The binder covers a patch of a bacterial thioredoxin domain-containing protein where largely hydrophobic strands meet a helix, with charged side chains on the helix and in nearby loops. The binder is a nanobody of 126 residues, and all three of its binding loops, CDR1, CDR2 and CDR3, reach this surface.

Target sequence: MKTGNLIKRALLALALAAFLSPPALAEKATPEKAIDFQFTDVAGKSLRLSDYRGKWVLVNFWAPWCPLCWAETATLNKLNQRRDFVVIGVGLDYGPDANSVRETAKSHDFEVTIVAGGSRRDPASIYRQVGPVDFFPTSYLYDPTGEIVMFVPGQVREGKLKSFMEEWNRAHKGARPGR

Starting binder: QVQLQESGGGLVQAGGSLRLSCAASERSSDIDEMGWFRQGPGKEREFAAAIYWAVGYTYYADSVKGRFTISRDNDKNTVYLQMNSLKPDDTAVYYCAAAVYALYRFDPKSRPLLYWGQGTQVTVSS

The predicted pose of the binder on its target:
């Protein structure tokens, strides 16, 4: 056995002693700030994340060929009817005709704000202001202060989302949604 | 209430492998996400890997991507962390964590419920 192994083990023992300290919780972490995304919806209206301060914002990523995406539109439409909640449906991978995004969403009764977000094959696509999308559907939830607090690969579960918002409200009384 | 039990830590040489396990209590049916954090000497606890239970989607901190693999066994309410190509900088206490919500970057900052194990020491000698 090499002499260096004994020295490394002794140094590791000193490092282990440092590990016996109580773990520090995330209170020391510096908060990361989400990008203040800017989109133009399919109706030509400009929008920014910062326009929705005081509200929950769900950014839902969908593709035209995604059956699970369409299975949740009723839930997303219902959430979008709340005064404290906004759904932004961002279509991806729709091919060369961005106008097809509006028509496809309309044909599935997806009655939220609709954005043509680009393609996952294009590194310049505007959807990347929000974050990566590896699965359809995928949703990002922004809290009323504009920070991302949930990342949901797969369909949104309304009950879990509402329960999370209730817990958040209890913890952040001064920032309650729907002022 | 969810209780978490880690196992599989220990001493390993650089370039080696370890597999950590974390078993959740029988009351784990509400868990949406499980994962691992780690705390190295003199460092803050940092995210390592997570898995979204329902669909099996996984994601990793950049520092471990390509070397660590998180997986699950649905029947045993257990997650695993396969750690390959270990480096001395991977030396840390590894904490299993579980959330009843799908948290962004598995981040407890917004007071979602997050349950913690007691931790297991991983020591990587060079």
């Amino acid at each position: 056995m090499k002499t260096g192994n004994l020295i490394k083990r002794a140094l590791l023992a000193l490092a282990l002693a440092a590990f016996l300290s109580p773990p520090a919780l995330a209170e020391k972490a510096t908060p990361e700030k989400a990008i203040d995304f800017q989109f133009t919806d399919v109706a030509g209206k400009s929008l920014r994340l910062s326009d929705y301060r005081g509200k929950w914002v769900l950014v839902n990523f969908w593709a035209p060929w995604c059956p699970l995406c369409w299975a949740e539109t009723a839930t997303l439409n219902k959430l979008n009817q709340r005064r404290d909640f906004v759904v932004i449906g961002v279509g991806l991978d729709y091919g060369p005709d961005a106008n097809s995004v509006r028509e496809t969403a309309k044909s599935h009764d997806f009655e939220v704000t609709i954005v043509a977000g680009g393609s996952r094959r294009d590194p310049a696509s505007i959807y990347r202001q929000v974050g990566p999308v590896d699965f359809f559907p995928t949703s990002y939830l922004y809290d009323p202060t504009g920070e991302i607090v949930m990342f949901v690969p797969g369909q949104v579960r309304e009950g879990k989302l509402k329960s999370f918002m209730e817990e958040w409200n209890r913890a952040h009384k001064g920032a309650r949604p729907g002022r | 209430q969810v209780q978490l039990q880690e196992s599989g830590g220990g001493l390993v040489q650089a370039g080696g492998s370890l597999r950590l396990s974390c078993a959740a209590s029988e009351r784990s049916s509400d868990i949406d996400e499980m994962g691992w954090f780690r705390q190295g000497p003199g460092k803050e606890r940092e995210f390592a890997a997570a898995i979204y239970w329902a669909v099996g989607y996984t994601y990793y901190a950049d520092s471990v991507k390509g070397r660590f693999t998180i997986s699950r066994d649905n029947d045993k309410n257990t997650v695993y962390l396969q750690m390959n190509s270990l480096k001395p900088d991977d030396t840390a206490v590894y904490y299993c964590a579980a959330a009843v919500y799908a948290l962004y970057r598995f981040d407890p900052k917004s007071r979602p419920l997050l349950y913690w194990g007691q931790g297991t020491q991983v020591t990587v000698s060079s």

Every structure and every effect on binding described here is computed, not measured. Residues are numbered sequentially along each chain, not by an antibody scheme. Each mutant is made by substituting binder residues in the best design so far, and is compared with that design.

## Positions 30 and 52

Is the interaction likely to be reinforced by asparagine in place of Asp30 and arginine in place of Tyr52? No, it is predicted to be severely undermined.

In the starting binder, Asp30 hydrogen-bonds through its backbone to target Lys160. Binder Tyr52 rests against target Phe151 and Pro153 and hydrogen-bonds to the backbone of the former. The mutant has no reliable pose. Charged arginine may suit that nonpolar surface poorly, but either substitution could be responsible.

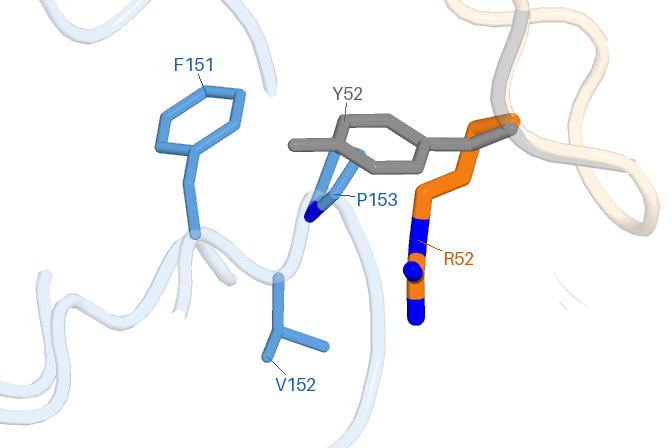
Arginine (orange) in place of Tyr52 (gray), laid onto the earlier pose beside target Phe151, Val152 and Pro153 (blue). The close-ups each come from a single predicted structure, whose polar contacts are dashed; the text goes by what most predictions agree on, which may be fewer bonds.

## Positions 111 and 112

What happens to binding with proline in place of Arg111 and glutamate in place of Pro112? Predicted binding improves, and both substitutions are carried forward.

In CDR3, Arg111 only grazes target Ala171, while Pro112 lies against target Phe164. The binder shifts, and neither new residue keeps a steady contact with the target. The loop may settle differently, but the contacts do not explain the gain.

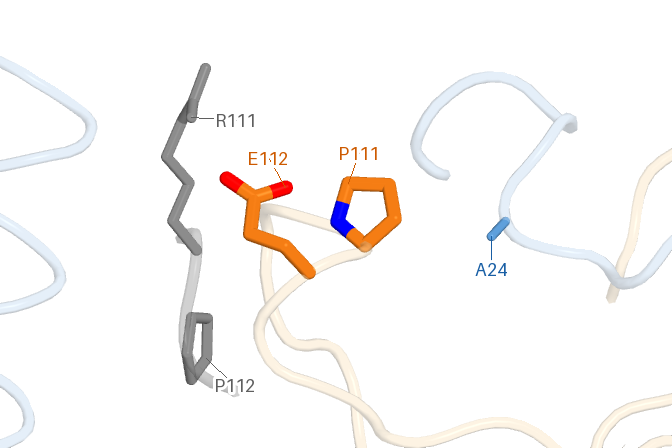
Proline in place of Arg111 and glutamate in place of Pro112, with the old binder laid onto the new pose and target Ala24 drawn.

## Positions 30 and 57

Do lysine in place of Asp30 and glutamate in place of Tyr57 make this a weaker binder? Yes, a far weaker one in the prediction.

Binder Tyr57 hydrogen-bonds to target Asp134 and packs against it and target Phe135, Phe151 and Pro153. Glutamate removes the ring and would bring a negative charge near that aspartate, while the new lysine would put a positive charge near target Lys160. Repulsion is plausible at both sites, though the mutant cannot be placed with confidence.

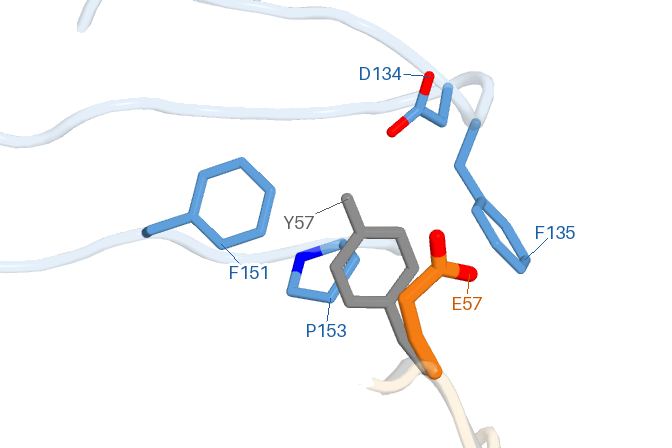
Glutamate in place of Tyr57, laid onto the earlier pose with target Asp134, Phe135, Phe151 and Pro153.

## Positions 103 and 104

How does the mutant with methionine in place of Leu103 and tryptophan in place of Tyr104 compare with the best design so far? Its predicted affinity falls far short.

Binder Tyr104 nestles among target Tyr140 and Ile148 through Phe151, and forms a backbone-to-backbone hydrogen bond with target Val149. Tryptophan reaches target Pro132 but loses that bond and some of the packing. Methionine gives up leucine's contact with target Phe164 and only brushes the strand. As the pose shifts, binder Tyr101 also loses its hydrogen bond to target Ser163, suggesting that the new pair unseats CDR3.

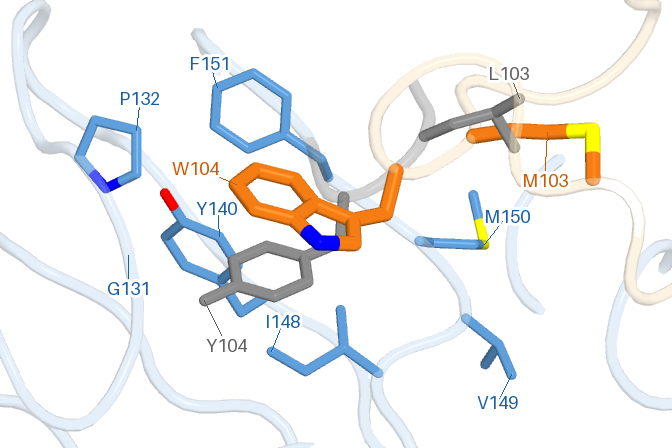
Tryptophan in place of Tyr104 and methionine in place of Leu103, with target Pro132, Tyr140 and Ile148 through Phe151.

## Positions 30 and 55

In which direction do glutamine in place of Asp30 and leucine in place of Val55 push binding? Steeply downward, by the computation.

Beforehand, binder Val55 touches target Phe135, and the backbone of binder Asp30 bonds to target Lys160. Leucine may be too bulky here, or the lost negative charge may matter. With no dependable pose for the mutant, the cause stays open.

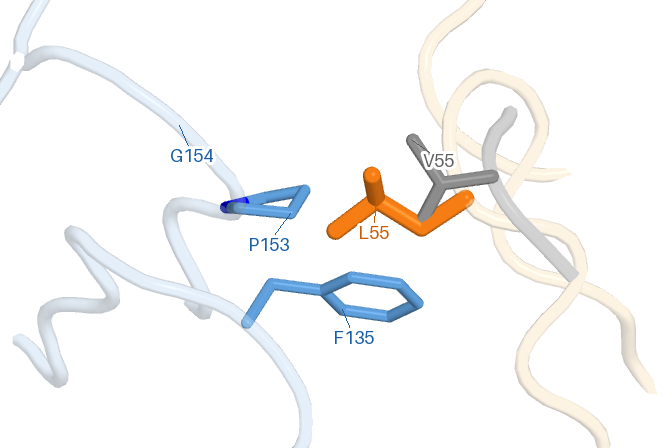
Leucine in place of Val55, with target Phe135, Pro153 and Gly154.

## Positions 57 and 104

How do leucine in place of Tyr57 and histidine in place of Tyr104 rate as modifications to binding? They are predicted to be very harmful.

Of the broad contacts made by binder Tyr57, leucine retains only a glancing touch on target Asp134. Histidine still meets target Tyr140 and Ile148 but loses the rest of the strand, including the backbone bond to target Val149. The binder shifts, and its Tyr101 parts from target Ser163. The smaller side chains probably cover too little of these surfaces.

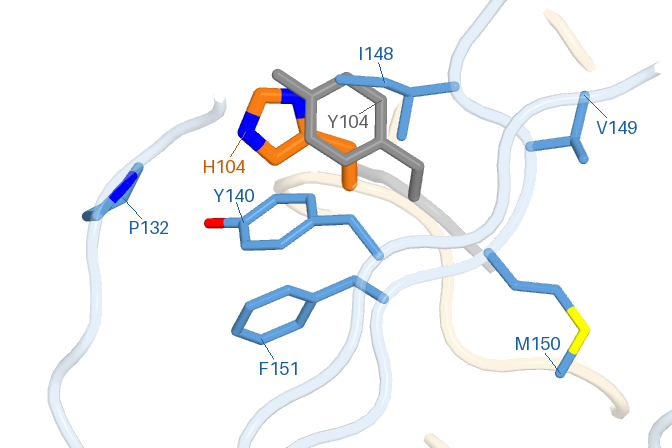
Histidine in place of Tyr104, with target Tyr140 and Ile148 through Phe151.

## Positions 102 and 107

Is the interaction likely to be reinforced by serine in place of Ala102 and asparagine in place of Asp107? No, it is predicted to stay about as it is, and neither substitution is kept.

Despite a shift in pose, serine preserves alanine's backbone hydrogen bond with target Phe151 and its packing against target Val152, presumably because it is nearly as small. Binder position 107 has no lasting target contact in either form.

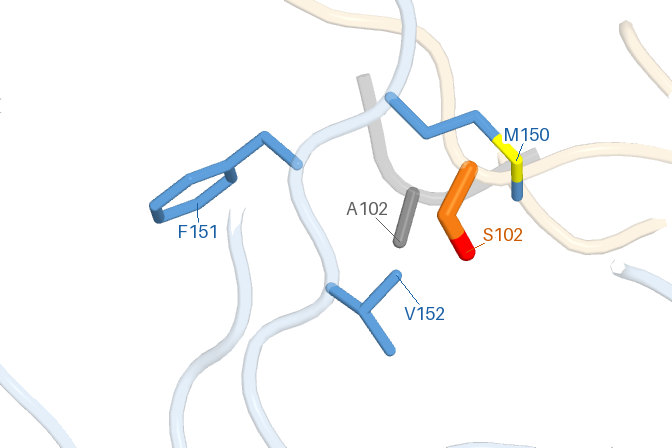
Serine in place of Ala102, with target Met150, Phe151 and Val152.

## Positions 101 and 104

What happens to binding with phenylalanine in place of Tyr101 and aspartate in place of Tyr104? Predicted binding deteriorates sharply.

Binder Tyr101 lies along the target helix at Lys160, Ser163, Phe164 and Glu167, hydrogen-bonding to the serine. Phenylalanine keeps the ring but lacks the hydroxyl. Aspartate would put a short, charged group on the target's hydrophobic strand, where shedding its water would be costly. That seems the harsher change, but no trustworthy pose emerges and the two effects cannot be separated.

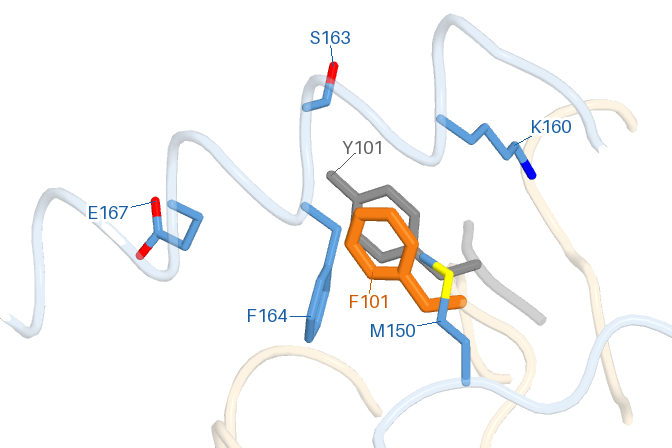
Phenylalanine in place of Tyr101, with target Lys160, Ser163, Phe164 and Glu167.

## Positions 33 and 100

Do isoleucine in place of Glu33 and lysine in place of Val100 make this a weaker binder? No, it is predicted to be a stronger one, and both substitutions are carried forward.

Binder position 33 has no steady target contact before or after, and lysine keeps valine's backbone hydrogen bond to target Lys160. The differences lie elsewhere in the shifted pose: binder Asp30 gains a salt bridge with target Lys160, while binder Ala102 loses its packing against target Val152. The benefit may therefore be indirect, and neither substitution can be credited alone.

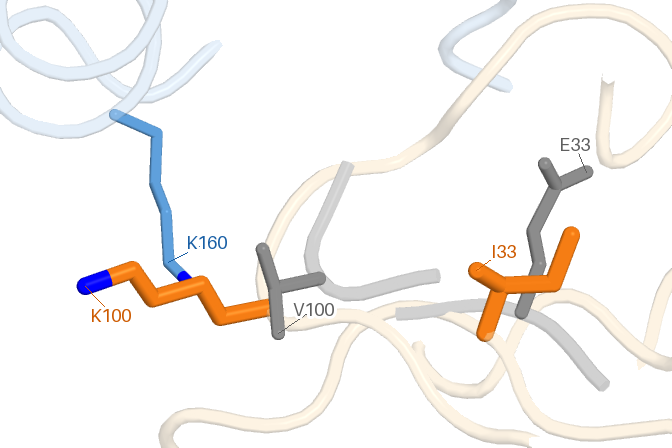
Lysine in place of Val100 and isoleucine in place of Glu33, with target Lys160.

## Positions 32 and 52

How does the mutant with asparagine in place of Asp32 and leucine in place of Tyr52 compare with the best design so far? It falls far behind in computed affinity.

Binder Asp32 forms salt bridges with target Arg157 and Lys160, which neutral asparagine cannot make despite its similar shape. Leucine removes the flat ring that lies against target Phe151 and Pro153. Either loss could explain why the mutant finds no convincing pose.

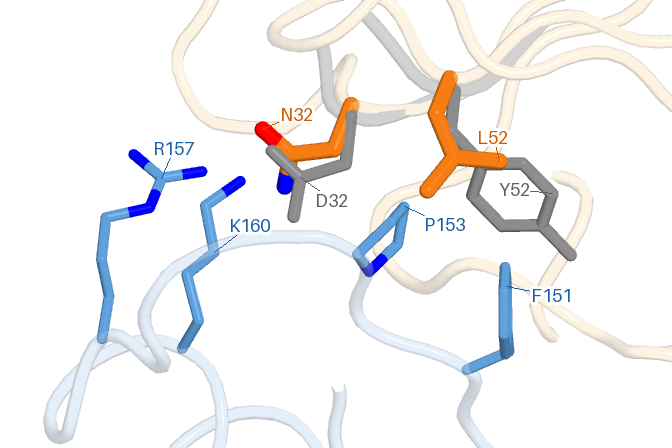
Asparagine in place of Asp32 and leucine in place of Tyr52, laid onto the earlier pose with target Phe151, Pro153, Arg157 and Lys160.

## Positions 32 and 105

In which direction do glutamate in place of Asp32 and leucine in place of Arg105 push binding? Predicted binding moves a long way down.

Glutamate keeps the salt bridge with target Lys160 but loses the one with target Arg157. Binder position 105 makes no steady contact either way. In the shifted pose, binder Lys100 and Tyr101 gain polar contacts with target Glu167, but binder Leu113 leaves that residue and the hydrogen bond to target Ser163 is lost. Side-chain length may matter at position 32 as well as charge.

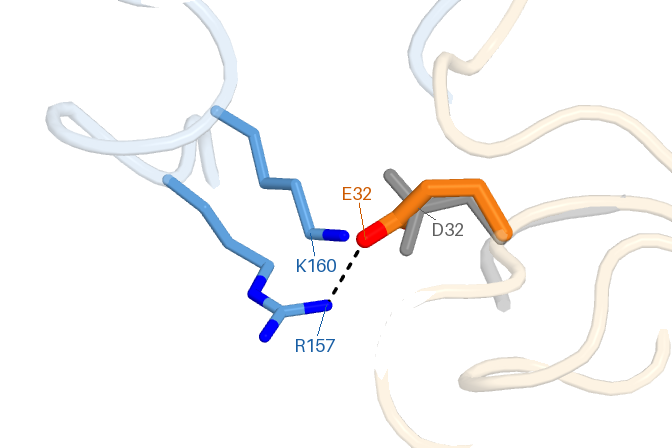
Glutamate in place of Asp32, with target Arg157 and Lys160.

## Positions 30 and 52 revisited

How do phenylalanine in place of Asp30 and leucine in place of Tyr52 rate? They are expected to harm binding greatly.

Phenylalanine cannot form the salt bridge that binder Asp30 now makes with target Lys160, and leucine may fit target Phe151 and Pro153 less well than a ring does. The mutant's placement is too uncertain to show which matters more.

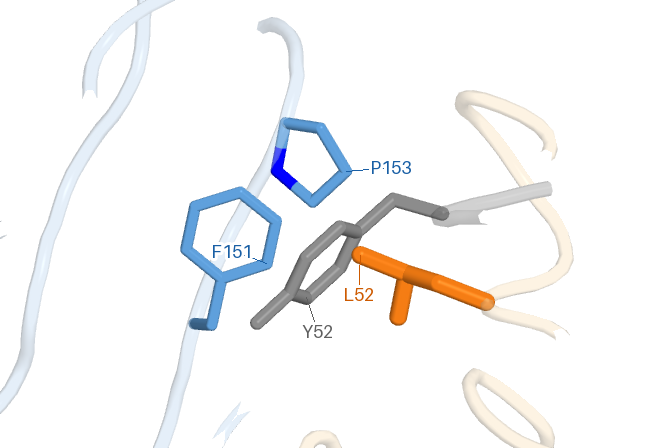
Leucine in place of Tyr52, with target Phe151 and Pro153.

## Positions 30 and 104

Is the interaction likely to be reinforced by asparagine in place of Asp30 and methionine in place of Tyr104? No, it is predicted to be undermined.

The pose shifts, and asparagine keeps the backbone hydrogen bond to target Lys160 but not the salt bridge. Methionine preserves tyrosine's packing partners and the backbone bond with target Val149, and adds target Phe151. Its flexible, nonpolar chain may explain why this loss is milder than in the earlier mutants at position 104, while the missing salt bridge may account for the decline.

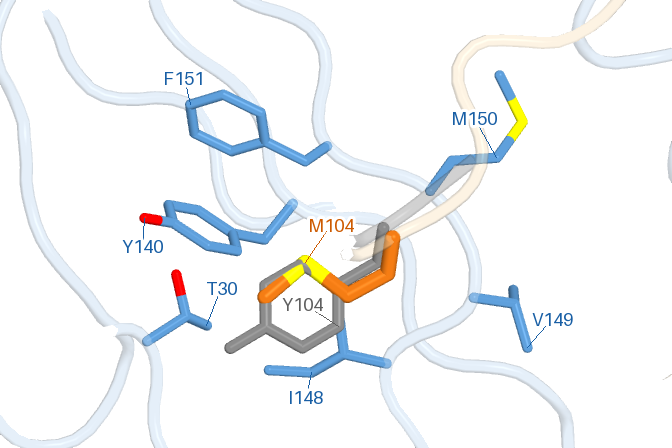
Methionine in place of Tyr104, with target Tyr140 and Ile148 through Phe151.

## Positions 102 and 108

What happens to binding with proline in place of Ala102 and leucine in place of Pro108? Modelled binding deteriorates.

The new proline keeps the backbone bond with target Phe151, and both it and binder Tyr101 pick up target Met150. Binder position 108 stays without a steady contact. However, the pose shifts and binder Asp30 loses its salt bridge with target Lys160. Proline restricts the backbone, so adding one and removing another may reshape CDR3 at a cost the extra packing does not repay.

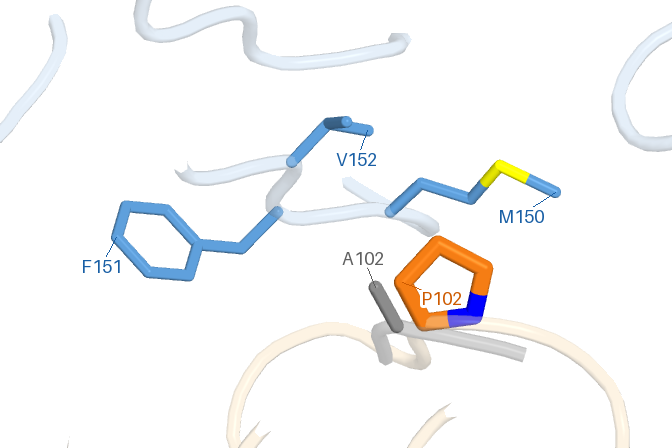
Proline in place of Ala102, with target Met150, Phe151 and Val152.

## Positions 32 and 105 revisited

Do glutamine in place of Asp32 and aspartate in place of Arg105 make this a weaker binder? Yes, it is predicted to be much weaker.

The binder adopts a different pose, with glutamine against target Pro153 and its position's salt bridges to target Arg157 and Lys160 gone. This suggests that binder Asp32 helps orient the nanobody. Position 105 again makes no steady contact, although reversing its charge could act indirectly.

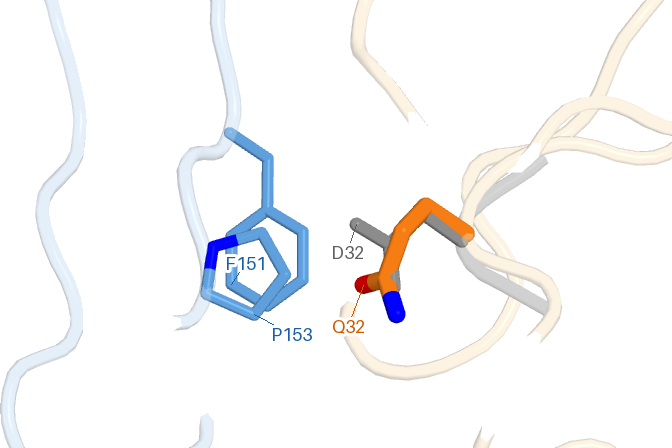
Glutamine in place of Asp32, with the old binder laid onto the new pose near target Phe151 and Pro153.

## Positions 52 and 113

How does the mutant with histidine in place of Tyr52 and proline in place of Leu113 compare with the best design so far? Its expected affinity is far lower.

Histidine holds on to target Pro153 but not Phe151, which binder Tyr59 now touches. Binder Leu113 packs against target Phe164 and Glu167, whereas proline scarcely reaches the glutamate. In the shifted pose, binder Lys100 forms a salt bridge with target Glu167, and binder Tyr101 moves its hydrogen bond there from target Ser163. These gains apparently fail to offset the lost packing.

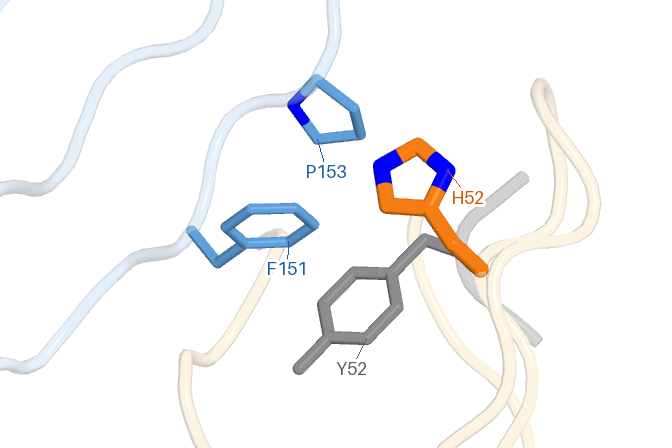
Histidine in place of Tyr52, with target Phe151 and Pro153.

## What this target wants

The best design overall carries isoleucine in place of Glu33, lysine in place of Val100, proline in place of Arg111 and glutamate in place of Pro112. It is predicted to bind far better than the starting binder, and its interface is modelled with confidence.

Final sequence: QVQLQESGGGLVQAGGSLRLSCAASERSSDIDIMGWFRQGPGKEREFAAAIYWAVGYTYYADSVKGRFTISRDNDKNTVYLQMNSLKPDDTAVYYCAAAKYALYRFDPKSPELLYWGQGTQVTVSS

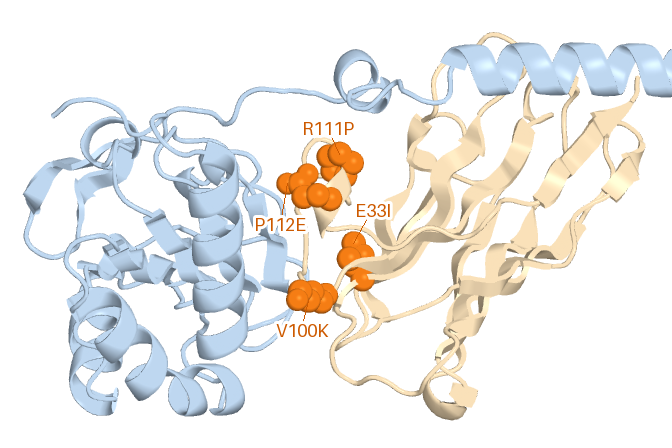
The final complex, with the target pale blue, the binder pale orange and the side chains that differ from the start as orange spheres.

Because substitutions come in pairs, preferences at single positions are inferences. In CDR1, the predictions favor short acidic side chains: Asp30 facing target Lys160, and Asp32 bridging target Arg157 and Lys160. In CDR2, they favor aromatic Tyr52 and Tyr57 with compact Val55, together covering target Asp134, Phe135, Phe151 and Pro153.

In CDR3, they favor backbone pairing with target Phe151 and Val149, through a small residue at 102, alanine or serine, and tyrosine at 104, where methionine is the only alternative tried that keeps the contacts. Along the target helix, they favor binder Tyr101, leucines at 103 and 113, and a backbone hydrogen bond from position 100.

The predictions argue against neutralizing or lengthening the CDR1 aspartates, replacing the contacting tyrosines with charged or smaller residues, and trading hydrophobic packing for polar contacts with target Glu167. They favor keeping this core and varying nearby positions whose side chains make little contact with the target.